# Minibinder design against a Schitoviridae PF11753 family protein

The target is a PF11753 family protein from Schitoviridae, possibly one domain of a longer chain. Its site is mostly helical, with hydrophobic side chains beside a group of lysines and an arginine. The starting binder is a helical miniprotein of 65 residues.

Target sequence: MNTDYIETKNTEFHSKHYETQGIEPIEYISSNKLDFNRGSIVKYAHRAGDKAGQEVLDIKKIIDYAMLLGFQEGIQINREDIIQLVNYRFDWIEKRK

Starting binder: MKQELYDKLKARLPDDEEDILEFYVEYFTLANEGLVGVSYDKKFTDEEILEIAESAHERHKFLAQ

Structure prediction before any mutation:
Amino acid sequence: MNTDYIETKNTEFHSKHYETQGIEPIEYISSNKLDFNRGSIVKYAHRAGDKAGQEVLDIKKIIDYAMLLGFQEGIQINREDIIQLVNYRFDWIEKRK
Amino acid sequence: MKQELYDKLKARLPDDEEDILEFYVEYFTLANEGLVGVSYDKKFTDEEILEIAESAHERHKFLAQ
């Protein structure tokens, strides 16, 4: 079993489930009083994969808002560490083919 | 939802998806009520919200390349 993500079936119905029973992003954001960058991470994570033609872009938005959040908070994001993480993840997925 | 702000956003950013524009309206309405983004310690004018949304649009456009 892949421990980093769980493969799903019937992905066509995934967003309908969240729409009927889940908490909308704005509700979570407001209950926790989140700033805009944190809120944007939540927004795009919630819709990721659900908008035709926007799938890759929504993932890129999550990544970029996470970097913006780090810069906003003064958390030192090391460029070389991020590059190594990118290479690690791409190497990982290639091994699993 | 503040329809007037939504209409300004749609006019300024006609290519952004409606759920994204709605998110900007919802978020900044709550922020102006002190219910989110409390660390900002200010109220946002419609023009400031439009500028924030425009900046986000340009970042998203860069990412889409």

All structures and binding changes here are computed, and none is measured in the lab. Each round edits the parent sequence, meaning the best design so far, and is compared with it.

Round 1. For the I20L/F23M variant, the interface is predicted to bind worse. In the parent's second helix, I20 rests against target Y44 and R47, and F23 against target I29, S40 and K43. Both replacements contact only target K43, the pose shifts, and binder D19 loses its salt bridge to that lysine. Staying hydrophobic appears insufficient here, though neither edit can be blamed alone.

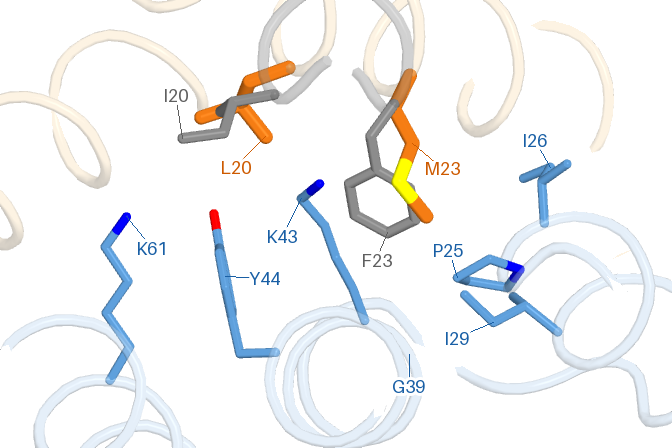
I20L/F23M near target I29, K43 and Y44, with old side chains gray, new ones orange and target residues blue. These views use one predicted model apiece and draw its polar contacts as dashes; the text counts only contacts that most of the models share.

Round 2. Variant F23R/L63K shows a large loss in predicted affinity. Binder L63, in the third helix, normally lies against target K60, K61 and D64. Both edits bring positive charge toward target lysines, so repulsion is plausible, but the variant has no reliable pose from which to read contacts.

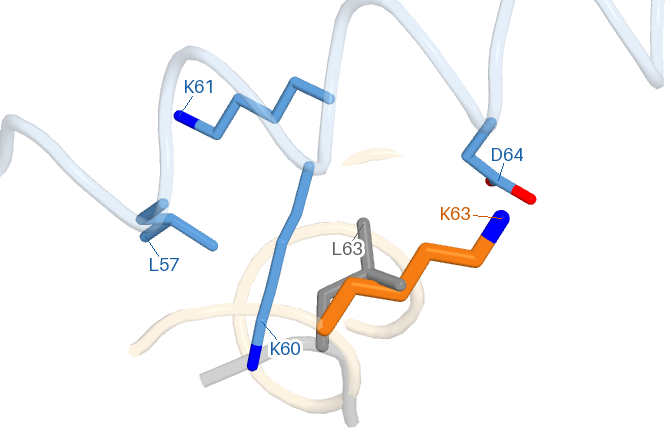
L63K, laid onto the parent's pose, with target L57, K60, K61 and D64.

Round 3. With V36G in place, modelled binding is stronger than for the parent. The binder's loop valine sits against target I29, S30 and K33, whereas glycine only grazes the last two. Binder G37 also loses its backbone hydrogen bond to target L34. Glycine may let the loop relax, but the contacts do not explain the gain. V36G is carried forward.

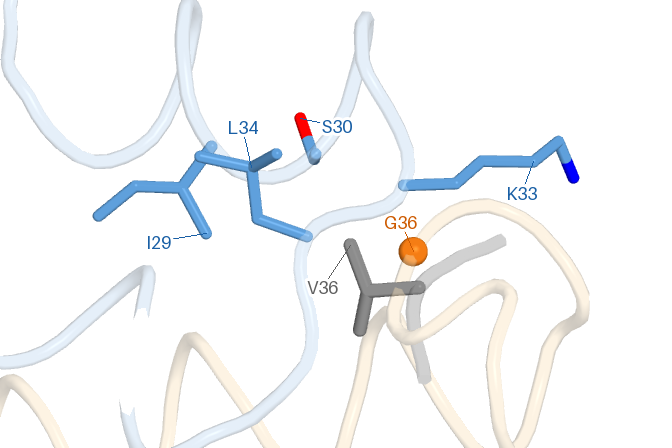
V36G with target I29, S30, K33 and L34.

Round 4. Bearing H60Y, the binder is predicted to bind much less strongly. H60, in the third helix, contacts target Y44 and K61 and hydrogen-bonds to target Y65. Tyrosine keeps only the K61 contact, and binder L63 leaves target D64. The larger ring seems to fit poorly in this parent.

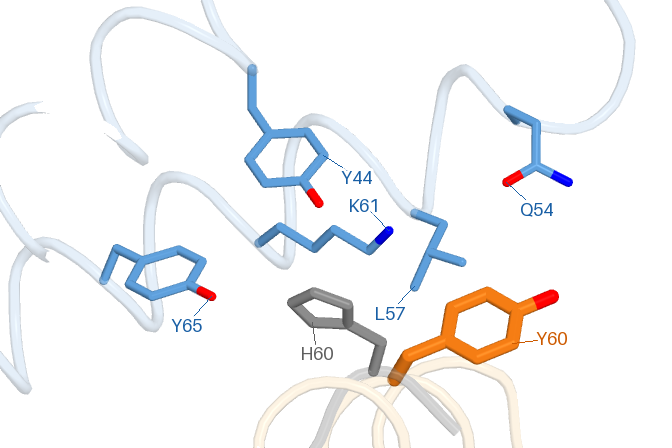
H60Y with target Y44, K61 and Y65.

Round 5. The E17R/F23Q variant has a weaker predicted interface. Binder E17, in a loop, forms salt bridges with target R47 and K51. Arginine hydrogen-bonds to target Q54 but puts like charge beside R47. Glutamine at binder position 23 hydrogen-bonds to target K43 and gives up the contact with target I29, and the pose shifts. Repulsion and lost hydrophobic contact could both contribute.

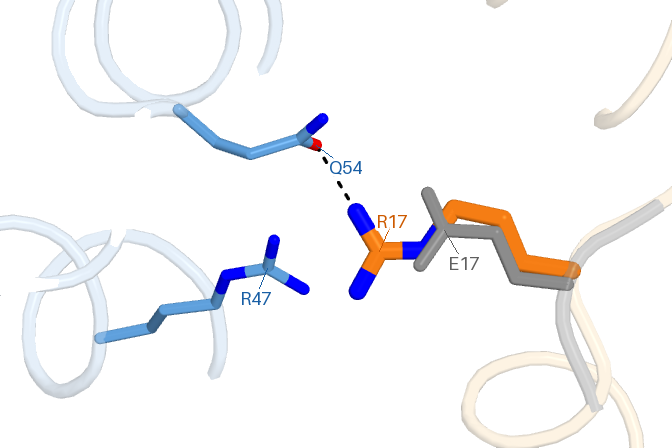
E17R with target R47 and Q54, the old binder laid onto the new pose.

Round 6. Variant S39A brings essentially no change in computed affinity. The binder's loop serine has no persistent target contact, and alanine just brushes target D35, so the hydroxyl appears dispensable. The parent is kept.

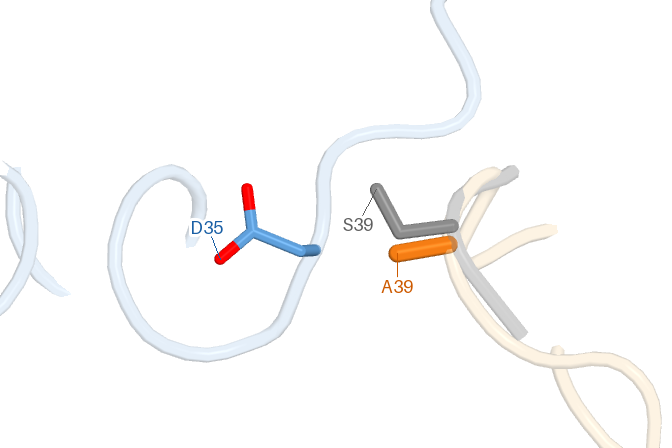
S39A with target D35.

Round 7. With E26R, predicted binding is about the same as for the parent. Either side chain, on the binder's second helix, leans on target I26. That contact probably uses the carbon stretch both share, which would explain why reversing the charge matters little.

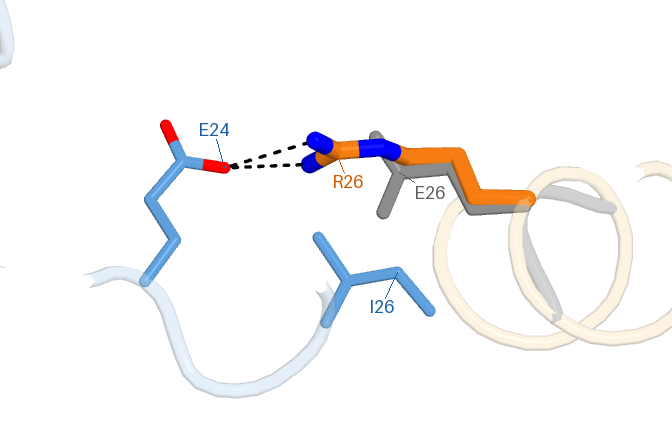
E26R with target E24 and I26, the old binder laid onto the new pose.

Round 8. Carrying D19W, the binder is expected to bind less strongly. D19, in the second helix, forms salt bridges with target K43 and R47. Tryptophan lies against these residues and target Y44, but the added surface apparently cannot replace the charge pairing.

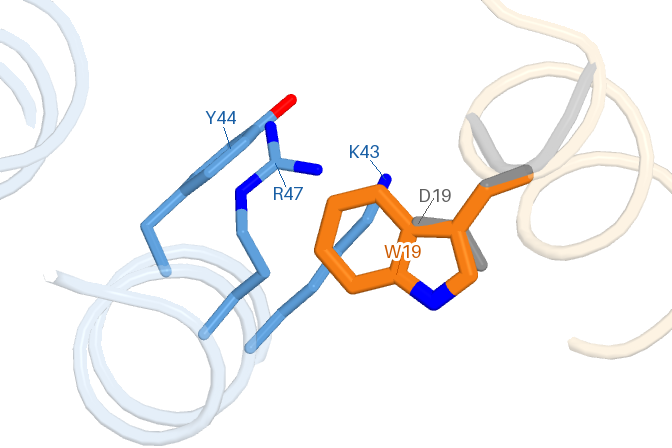
D19W with target K43, Y44 and R47, the old binder laid onto the new pose.

Round 9. For A56L, the modelled interface binds better. The alanine, in the binder's third helix, only skims target Y65, while leucine reaches target F36. Binder F23 now meets F36 too, although binder I52 leaves it and binder R59 loses contacts with target Y65 and L68. A better hydrophobic fit around F36 is the likely reason. A56L joins V36G in the parent sequence.

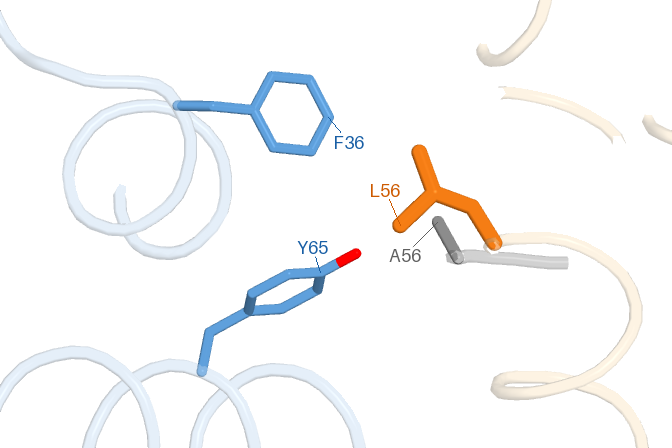
A56L with target F36 and Y65.

Round 10. Variant Y40E/H60Y gives a gain in predicted affinity. At binder loop position 40, neither residue holds a lasting target contact. Y60 keeps the histidine's contact with target K61 and its hydrogen bond to target Y65, and now also rests against Y65. The contrast with round 4 suggests that tyrosine depends on its context, perhaps on binder L56 or E40, but neither new edit is isolated here. Both are carried forward.

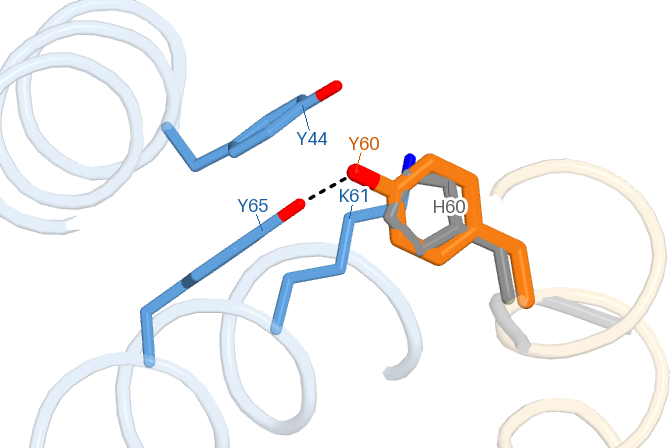
H60Y with target Y44, K61 and Y65.

Round 11. With Q3L/Y24W, computed binding is far weaker than for the parent. Position 3, in the binder's first helix, has no stable target contact before or after. In the second helix, W24 touches target F36 as the tyrosine does, while binder F23 loses F36 and gains target I26. These modest changes do not explain so large a drop.

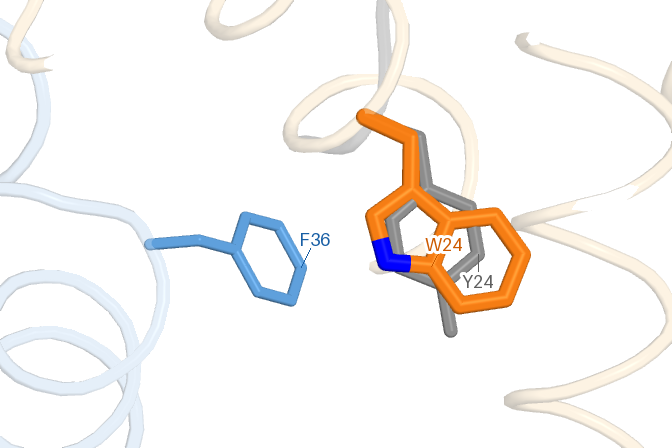
Y24W with target F36.

Round 12. Bearing Y24W/L30A, the binder has roughly unchanged predicted affinity. W24 again meets target F36, and binder F23 again loses it. Shortening L30, in the second helix, trades contact with target I26 for a faint touch on target S30, and binder Y60 gains a hydrogen bond to target Y44. Tryptophan is thus tolerated in this pairing, so it need not be the cause of the drop in round 11. The parent stays.

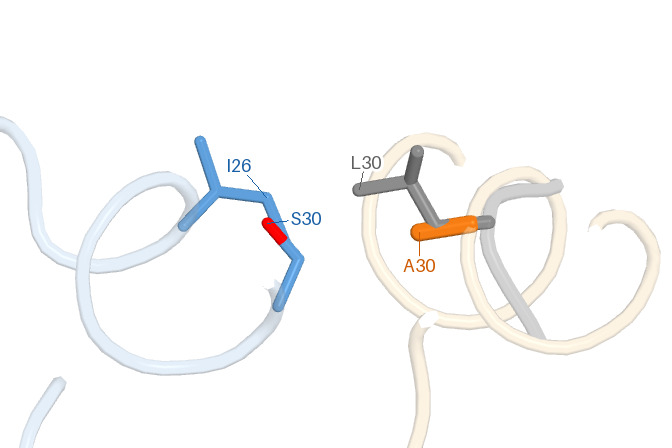
L30A with target I26 and S30.

Round 13. The F23V interface is predicted to bind far worse. The binder's phenylalanine spans target I29, F36 and K43, and with valine no dependable pose emerges. A short, branched side chain probably cannot fill that space. This lone edit supports a role for F23 in the losses of rounds 1, 2 and 5.

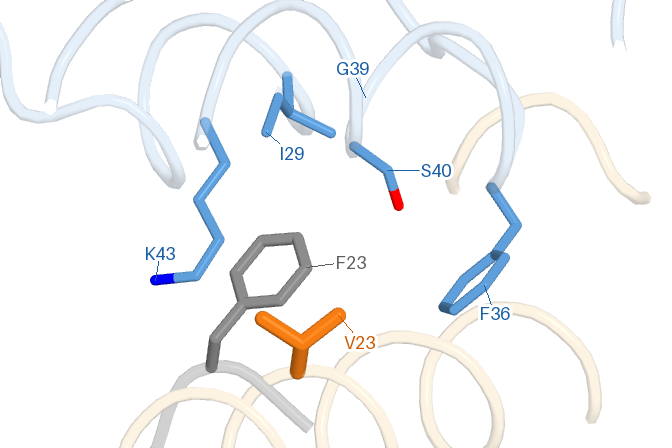
F23V with target I29, F36 and K43.

Round 14. D19W, now on the updated parent, causes a large loss in modelled affinity. Tryptophan again replaces salt bridges to target K43 and R47 with packing against them and target Y44. Binder I20 also loses contact with R47. The repeated result suggests that this spot wants negative charge more than bulk.

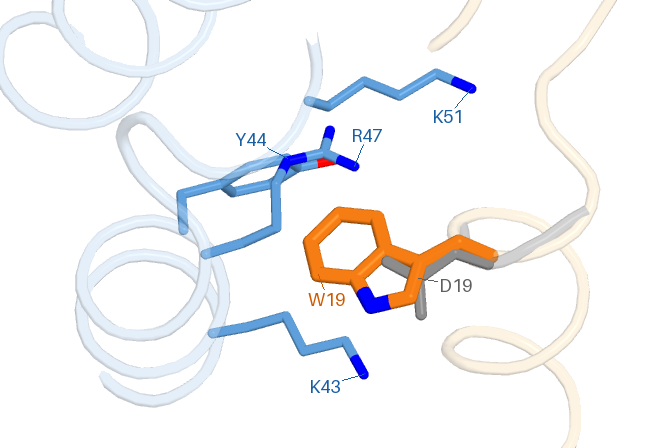
D19W with target K43, Y44, R47 and K51.

Round 15. With L30A/L35S, expected binding stays close to the parent's. Binder A30 again lets go of target I26. In the binder's loop, L35 makes only glancing contact with target S30 and K33, and serine holds none. Both leucines appear peripheral, and the parent is unchanged.

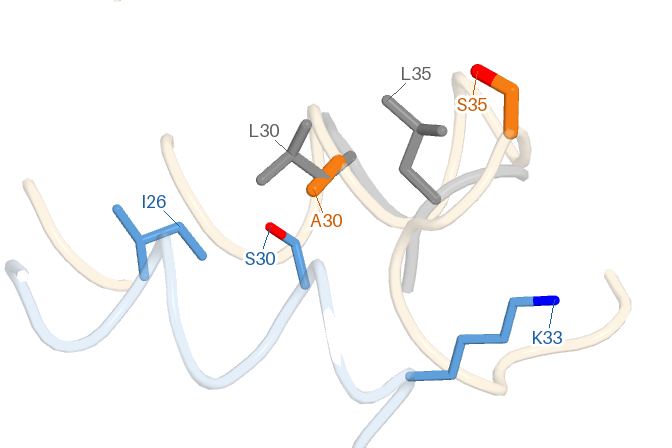
L30A/L35S with target I26, S30 and K33.

Round 16. Carrying G37Y, the binder is predicted to bind with about the same strength. The loop glycine makes a backbone hydrogen bond to target L34, while tyrosine instead lies along target K33, L34 and D35. The new packing may simply offset the lost bond. The edit is not kept.

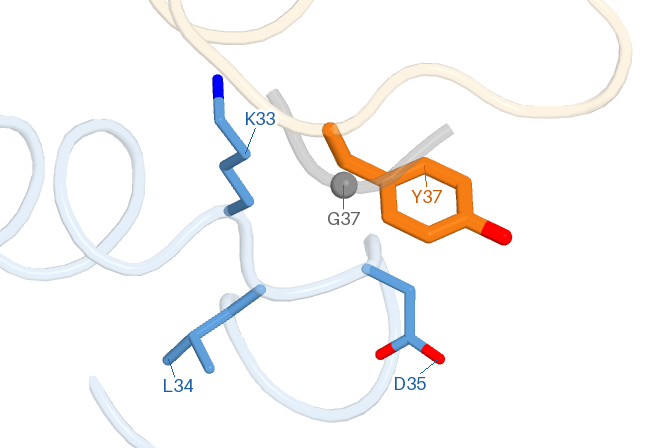
G37Y with target K33, L34 and D35.

Round 17. For G36V/S55T, the computed interface binds much as before. The restored loop valine contacts target I29 and S30, where glycine only grazes target K33 and L34. Position 55, in the binder's third helix, has no regular target contact with either residue. Glycine's advantage in round 3 may therefore depend on the surrounding sequence, although S55T clouds the comparison. The parent is retained.

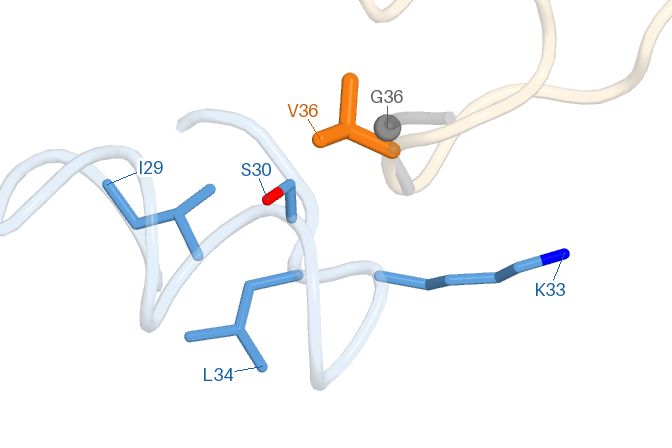
G36V with target I29, S30, K33 and L34.

The best design is V36G/Y40E/A56L/H60Y, from round 10. It is predicted to bind far better than the starting binder, with a confidently modelled interface.

Final binder: MKQELYDKLKARLPDDEEDILEFYVEYFTLANEGLGGVSEDKKFTDEEILEIAESLHERYKFLAQ

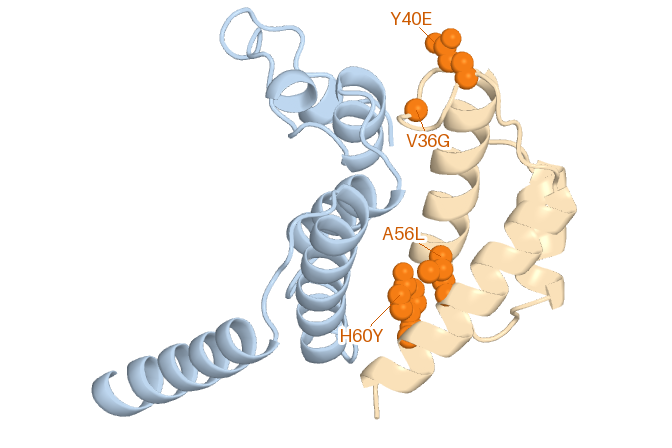
The final complex, with the target pale blue, the binder pale orange and side chains that differ from the start as orange spheres.

The predictions favor a hydrophobic core around target I29 and F36, with phenylalanine at binder position 23 and leucine at 56. Binder Y24, Y27 and F28 also contact F36, and Y27 hydrogen-bonds to the target backbone, though Y27 and F28 are never edited. Beside this core, target K43 and R47 favor acidic partners, most clearly binder D19 and probably E17, with binder I20 against target Y44 and R47. Tyrosine at binder position 60 suits target K61 and Y65, but is favored only in the design that also carries L56 and E40. Glycine at binder position 36 helps in one context, while binder positions 26, 30, 35, 37 and 39 tolerate the changes tried. The predictions argue against replacing binder F23, trading D19 for aromatic bulk and, less certainly, placing positive charge beside the target's basic residues.